Mutations in a nanobody designed against an MmcQ/YjbR family protein

The target is an MmcQ/YjbR family DNA-binding protein from Trichococcus: MEELHTVRNRLIALCQEHAHVIEDYPFGDSEWTVMRHEGNRKTFAYIYERNGEIWLNVKNTPERNDYLRETIPEIMPAYHMNKTHWITLRLVSEELYPIADRIITESYRLTQTKPRKKALARQKEEEL

The starting nanobody, numbered sequentially along its chain, is: QVQLQESGGGLVQAGGSLRLSCAASGNTISLYMVGWYRQAPGKEREFVAGIMGDVTNYADSVKGRFTISRDNAKNTVYLQMNSLKPEDTAVYYCAAFHQEYANKYWGQGTQVTVSS

Predicted structure:
């Protein structure tokens, strides 16, 4: 039986495969892990314990989230987040790690600063 | 972007109860993860309790005695403190952490003194 801290660490490792990722703990302990982009500081994943399981919250489009919820039993509307853009995956079996990897990657990409917006923000900064 | 104001502190005898309030203005408290922290004289600030949605978390030293809750209609987070001990004496702070960004905001603190 896989320990909760092992599941948490495997999910963190999947997040850290992406560039410029920060691991943050808003409450100052290990129970809530928040994965953010270094540059814009936006959150793309939450990793936490609930009901004796490790839960993963990620962001996606409403259409993609509807599809995922309808096809994967372990996926549900995100707990206390914008339910149309956030979903929760319950990491209850080894077979879910490929799904976790995919939806983490999609969330990471969706929350990145787009090149056009980045250029505009830099231009405004230089004008100050 | 959110301003926090704590209230409800004071002097209480050991075994007593207090309820702290963290009233938010300038934004909706439900957009934040909210925590209570405390700092006793000469000690580091320590985590007490936190809430995000319906999920709550407590430091071991207060588990079973303290309860964190949120009232979205009043834009306020509470800390109900029961069975108070002298070692609970500290300045209590609330903090709000934005759910999607790294922004954090602190209140000014409220003193809790538990006499034996």
């Amino acid at each position: 039986m896989e320990e909760l801290h092992t599941v948490r660490n495997r999910l963190i490792a999947l997040c850290q495969e992406h560039a410029h990722v920060i691991e943050d703990y808003p409450f100052g302990d290990s129970e809530w892990t928040v994965m953010r982009h270094e540059g814009n500081r936006k959150t793309f994943a939450y990793i936490y314990e609930r009901n004796g399981e490790i839960w993963l919250n990620v962001k996606n489009t409403p259409e993609r989230n509807d599809y995922l919820r309808e096809t994967i039993p372990e996926i549900m509307p995100a707990y206390h987040m914008n339910k149309t853009h956030w979903i929760t995956l319950r990491l209850v079996s080894e077979e879910l790690y490929p799904i976790a990897d995919r939806i983490i990657t999609e969330s990471y990409r969706l929350t990145q600063t787009k090149p056009r917006k980045k250029a505009l923000a830099r231009q405004k900064e230089e004008e100050l | 972007q959110v301003q926090l104001q704590e209230s409800g502190g004071g002097l209480v005898q050991a075994g007593g109860s207090l309820r702290l309030s963290c009233a938010a203005s300038g934004n909706t408290i439900s957009l934040y993860m909210v925590g209570w922290y405390r700092q006793a004289p000469g000690k580091e600030r320590e985590f007490v309790a936190g809430i995000m949605g319906d999920v709550t978390n407590y430091a071991d030293s207060v588990k079973g005695r303290f309860t964190i809750s949120r009232d979205n209609a009043k834009n306020t987070v509470y800390l109900q403190m029961n069975s108070l001990k002298p070692e609970d004496t500290a300045v209590y702070y609330c903090a709000a952490f934005h759910q999607e960004y790294a922004n954090k905001y602190w209140g000014q603190g409220t003193q809790v003194t538990v006499s034996s």

All structures and binding outcomes here are computed predictions, not assay measurements.

With V55M/N57L/A102Y, the binder is predicted to bind better than the starting design. In CDR2, M55 keeps the packing on target W32 and trades target R50 for Y79, while L57 gives up a hydrogen bond to target D29 and packs on F27. In CDR3, Y102 keeps contact with target R36 and R41 and adds hydrogen bonds to D24 and the R41 backbone. Fuller coverage of the target's aromatic residues may help, although no mutation is tested alone. This mutant becomes the current lead.

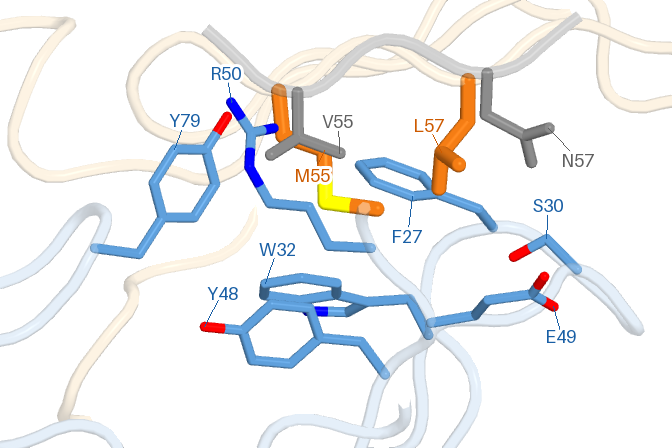
V55M and N57L near target F27, W32 and Y79, with old side chains in gray, new ones in orange and target residues in blue. These views use one predicted model apiece and draw its polar contacts as dashes; the text goes by what most predictions agree on, which may be fewer bonds.

The D54E mutant is predicted to engage the target less strongly than the current lead. Binder D54, in CDR2, forms a salt bridge with target R50 and hydrogen bonds with Y79, whereas E54 only grazes Y79. The charge is unchanged, so the extra methylene probably carries the carboxylate out of position.

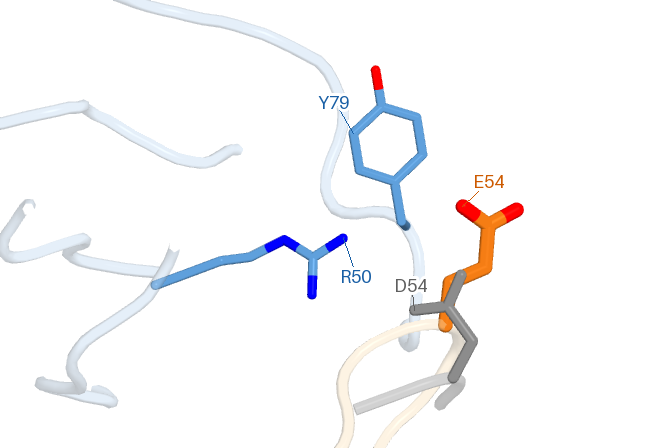
D54E near target R50 and Y79.

M52F would probably compromise binding. The new CDR2 ring keeps the packing on target W32 and exchanges H80 for Y46 and M81, but binder D54 loses its backbone hydrogen bond to target Y79. The rigid, bulky side chain may displace the neighboring loop.

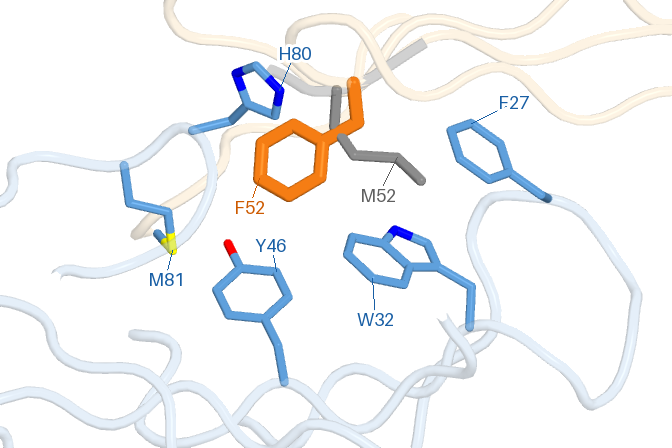
M52F near target W32, Y46, H80 and M81.

Relative to the current lead, G50L/Y101Q/Y102N sharply lowers predicted affinity. In the lead, binder G50 lies at the edge of target F27, Y101 packs on target K42, and Y102 engages target D24, R36 and R41. The mutant has no reliably modelled binding orientation, so added bulk in CDR2 cannot be separated from the loss of the CDR3 rings.

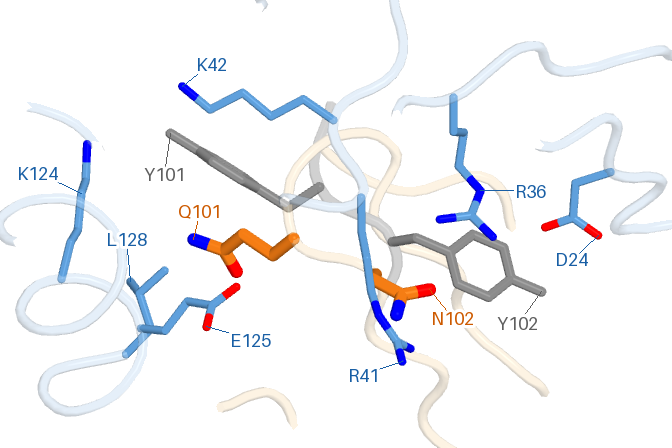
Y101Q and Y102N, overlaid on the current lead's pose, near target D24, R36, R41 and K42.

In M52P/A59P/Y102S, the computed association with the target is stronger than in the current lead. Binder P52 packs on target F27 and W32 and makes a backbone hydrogen bond to Y79; its compact ring may also steady CDR2. Binder position 59 has no consistent contact before or after. S102 still packs on target R36 and R41 without the tyrosine's hydrogen bonds, which are evidently dispensable in this combination. All three mutations are carried forward.

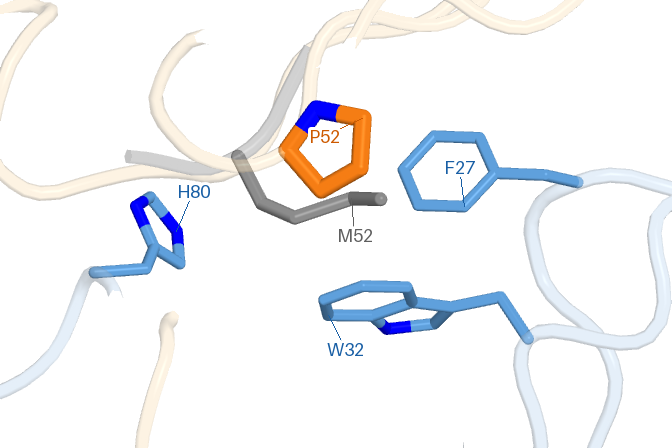
M52P near target F27, W32 and H80.

Y32F/F97E/Q99K is expected to bind less strongly than the current lead. In CDR3, E97 trades packing on target P26 for a salt bridge with R36, but lies near the like-charged target D24. K99 retains much of the glutamine's contact with target Y46, H80 and M81, while binder G53 loses a backbone hydrogen bond to H80. Binder position 32 makes no lasting contact in either form. The charge repulsion or the disturbance around H80 could be responsible.

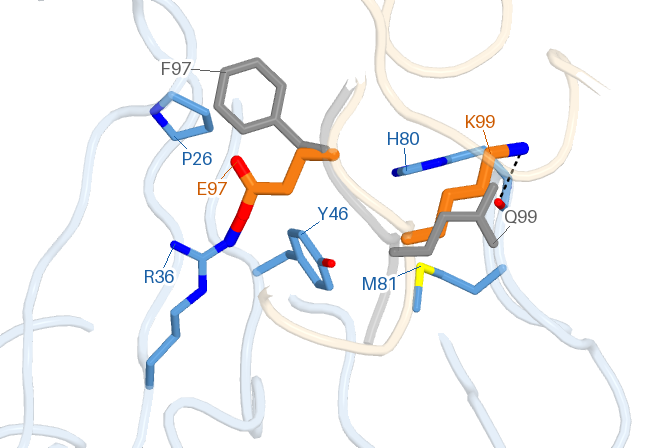
F97E and Q99K near target P26, R36, Y46, H80 and M81.

With T28S, predicted binding is about the same as before. Neither side chain at this CDR1 position contacts the target consistently, so removing a methyl group plausibly matters little. The current lead keeps T28.

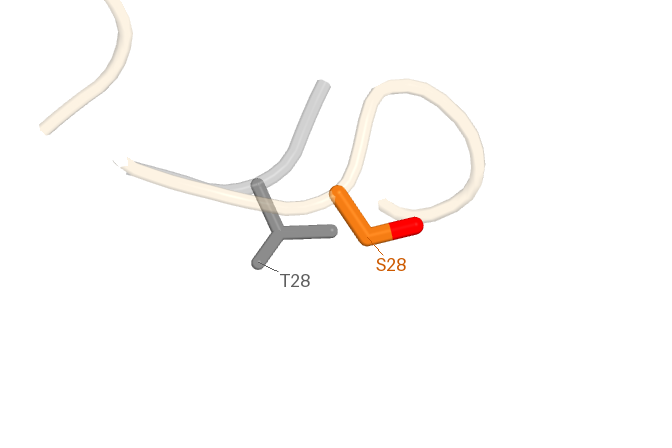
T28S, with no target residue close enough to draw.

V34R/F97E/Y101D is predicted to engage the target more strongly than the current lead. E97 again replaces packing on target P26 with a salt bridge to R36, now without the close approach to D24. D101 gives up the tyrosine's contacts with target R36 and K42, and R34, like the valine, only brushes target F27. The binder shifts, bringing its Y32 onto target H80, M81 and N82, while its Q99 loses hydrogen bonds to target Y46 and H80. An acidic CDR3 may suit the basic patch around R36, but the mixed results with E97 suggest that context matters. This mutant becomes the current lead.

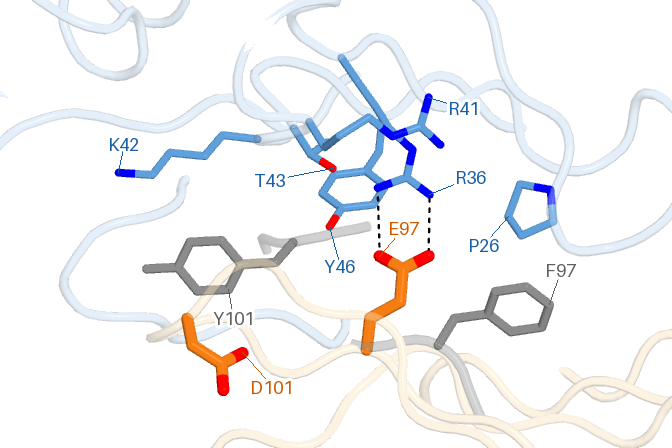
F97E and Y101D near target P26, R36, R41 and K42.

Y32E/G50V/M55Y would probably impair binding severely. It removes the binder ring resting on target H80 and M81, enlarges the glycine beside target F27, and replaces the methionine lying on target W32, R50 and Y79. No dependable pose emerges, so crowding in CDR2 is only one possible cause.

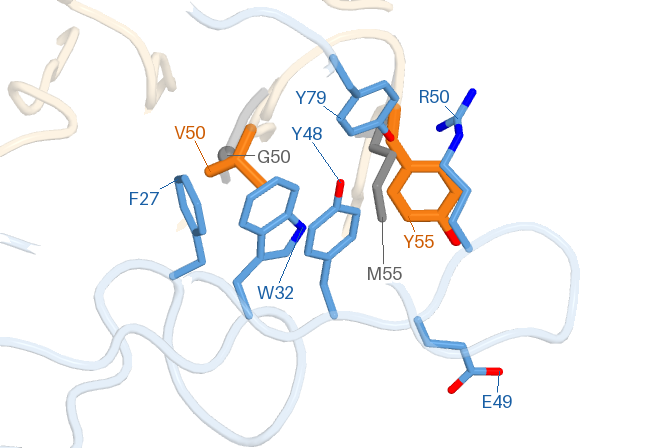
G50V and M55Y near target F27, W32, R50 and Y79.

Against the current lead, L31E raises predicted affinity. Neither residue at this CDR1 position has a stable target contact, so the effect appears indirect. Binder Y32 leaves target H80, M81 and N82, while binder D54 gains packing on target Y79 and H80 and a hydrogen bond to H80. Better seating of CDR2 may account for the gain, and E31 is retained.

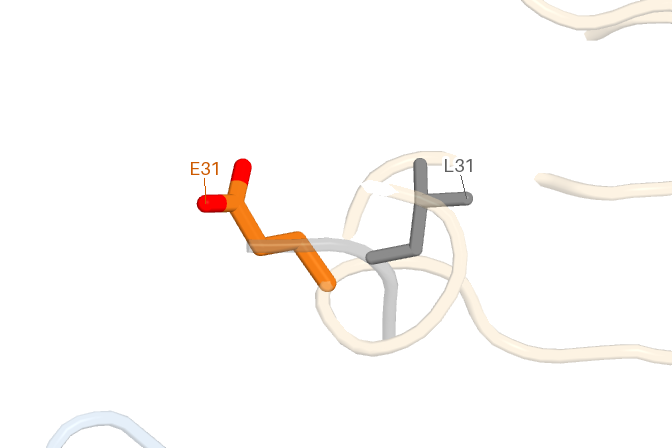
L31E, with no target residue near enough to be shown.

In D54V/M55V/S102A, the modelled association is far weaker than in the current lead. V54 keeps some contact with target Y79 but loses the R50 salt bridge and the bonds to H80. The shorter V55 no longer reaches target W32, and A102 loses the serine's hydrogen bonds to target R36 and R41. Polar anchors in both loops disappear together, which probably contributes.

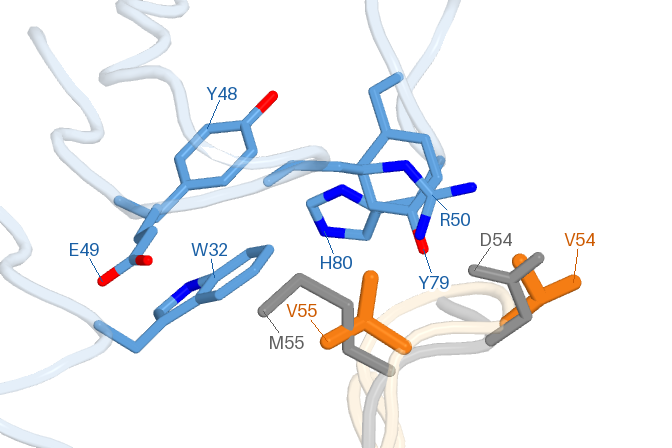
D54V and M55V near target W32, R50, Y79 and H80.

M33F/P52I/S102D is expected to bind much less strongly than the current lead. In CDR1, M33 spans target F27, W32 and Y46, whereas F33 touches only F27. I52 preserves the proline's packing, but D102 leaves target R36 and R41 for K42, and binder D60 approaches the like-charged target D29. Complementary charge at position 102 is apparently not enough to offset these changes.

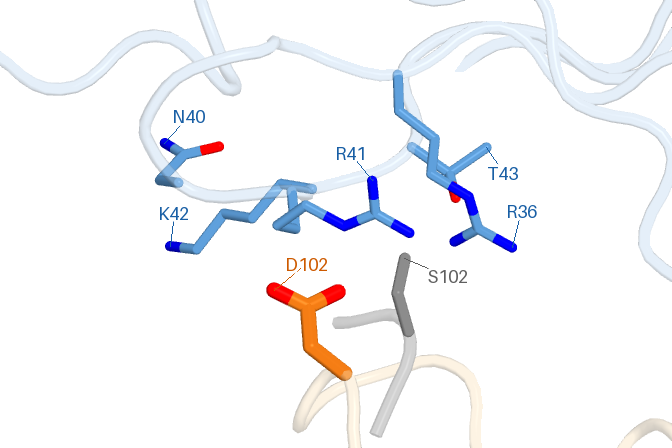
S102D near target R36, R41 and K42.

With R34K/L57K/E100M, predicted binding is far worse. K57 gains salt bridges with target D29 and E31 but loses packing on W32, and K34 loses the arginine's marginal contact with target F27. In CDR3, E100 pairs with target K59 and hydrogen bonds to W86 and the T43 backbone, whereas M100 sits only loosely in that site. The new salt bridges seem a poor exchange for these contacts.

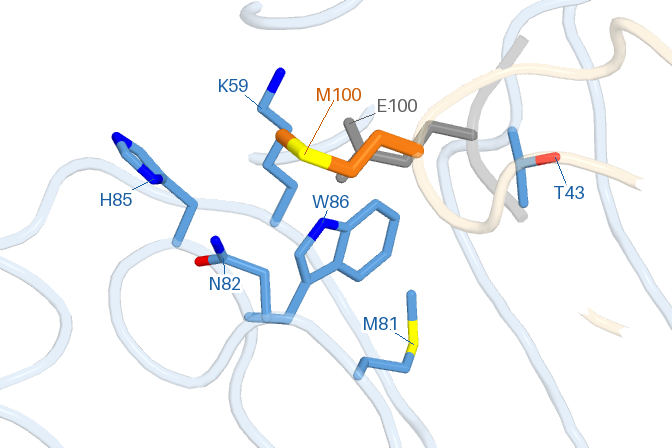
E100M near target T43, K59 and W86.

R34Q/G53D/S102T is predicted to engage the target far less strongly than the current lead. D53 forms a salt bridge with target R50 and packs on Y79 and H80, which the glycine scarcely touches, but binder D54 loses hydrogen bonds to both rings' residues. The adjacent aspartates may compete for one site. T102 also lacks the serine's hydrogen bonds to target R36 and R41, while Q34 remains peripheral.

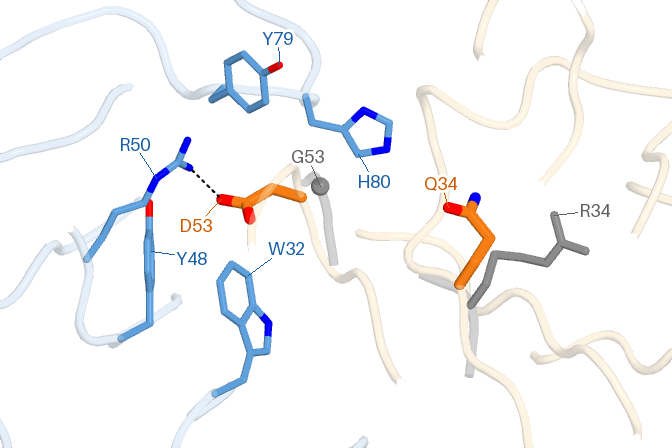
R34Q and G53D near target R50, Y79 and H80.

D54G/M55I/Q99L would probably weaken binding. I55 packs on target W32, Y48, R50 and Y79 but loses the methionine's backbone hydrogen bond to Y79. L99 keeps the backbone bonds to target T43 and Y46, exchanging a hydrogen bond to H80 for packing on H80 and M81. G54 forfeits the aspartate's whole polar network, which the added hydrophobic contact apparently cannot replace.

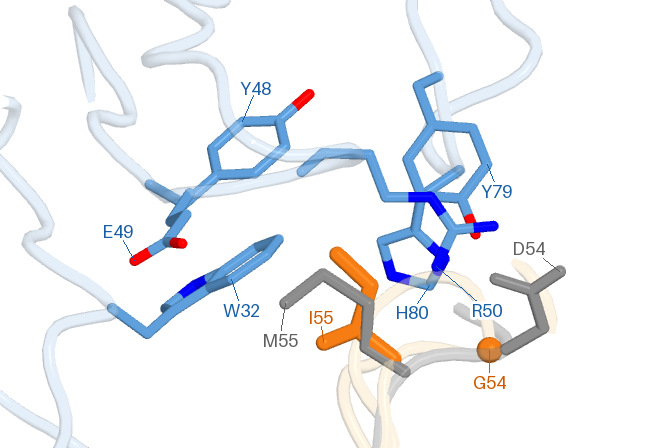
D54G and M55I near target W32, Y48, R50 and Y79.

Compared with the current lead, G50L greatly lowers predicted affinity. The leucine packs on target F27, but binder P52 loses F27, binder M33 loses target W32, and framework F47 loses target G28. A side chain here probably wedges the surfaces apart, which could also explain the earlier mutants carrying G50L or G50V.

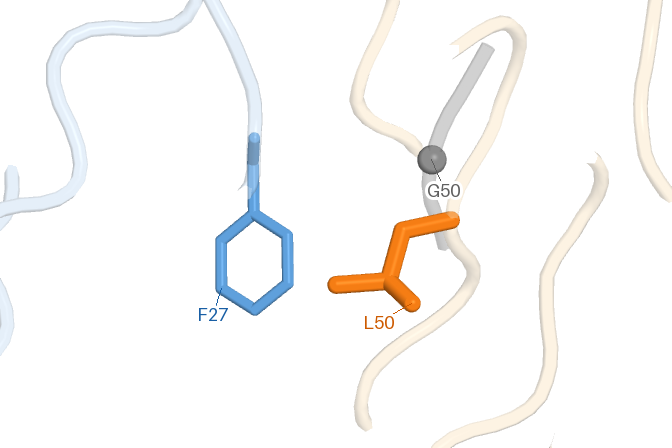
G50L beside target F27.

The best design overall is the lead established by L31E. It differs from the start by L31E/V34R/M52P/V55M/N57L/A59P/F97E/Y101D/A102S and is predicted to bind far better, with a confidently modelled interface.

Its sequence is: QVQLQESGGGLVQAGGSLRLSCAASGNTISEYMRGWYRQAPGKEREFVAGIPGDMTLYPDSVKGRFTISRDNAKNTVYLQMNSLKPEDTAVYYCAAEHQEDSNKYWGQGTQVTVSS

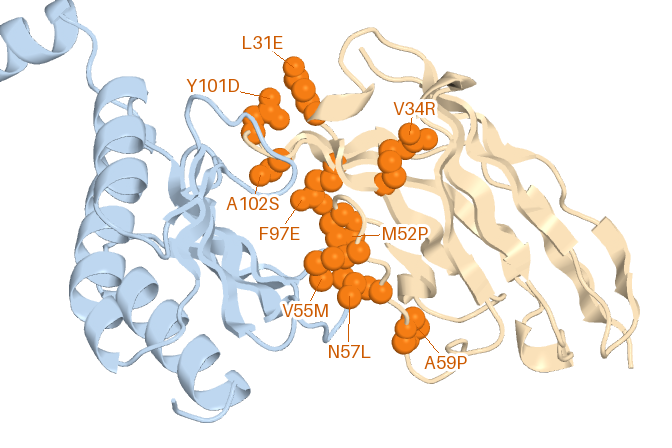
The final complex, with the target in pale blue, the binder in pale orange and side chains that differ from the start as orange spheres.

For this target, the predictions favor nonpolar binder side chains around target F27 and W32, supplied by M33, F47, P52, M55 and L57, with glycine at binder position 50 leaving room. Framework Y37 adds a hydrogen bond to the target P26 backbone. They also favor precisely placed polar groups: a short aspartate at binder position 54 for target R50, Y79 and H80, glutamate at 97 for target R36, and glutamate at 100 for target K59 and W86. Binder Q99 bonds to target T43, Y46 and H80, and the small hydroxyl side chain of S102 suits target R36 and R41. Glutamate at binder position 31 appears to help indirectly.

The clearest changes to avoid, each tested alone, are leucine at binder position 50, phenylalanine at 52 and glutamate at 54. Evidence from combined mutations also argues, less firmly, against removing the acids at 54 and 100, adding one at 53, or replacing S102 with alanine, aspartate or threonine. New contacts are generally not favored when established ones are lost in exchange around binder D54 and E100.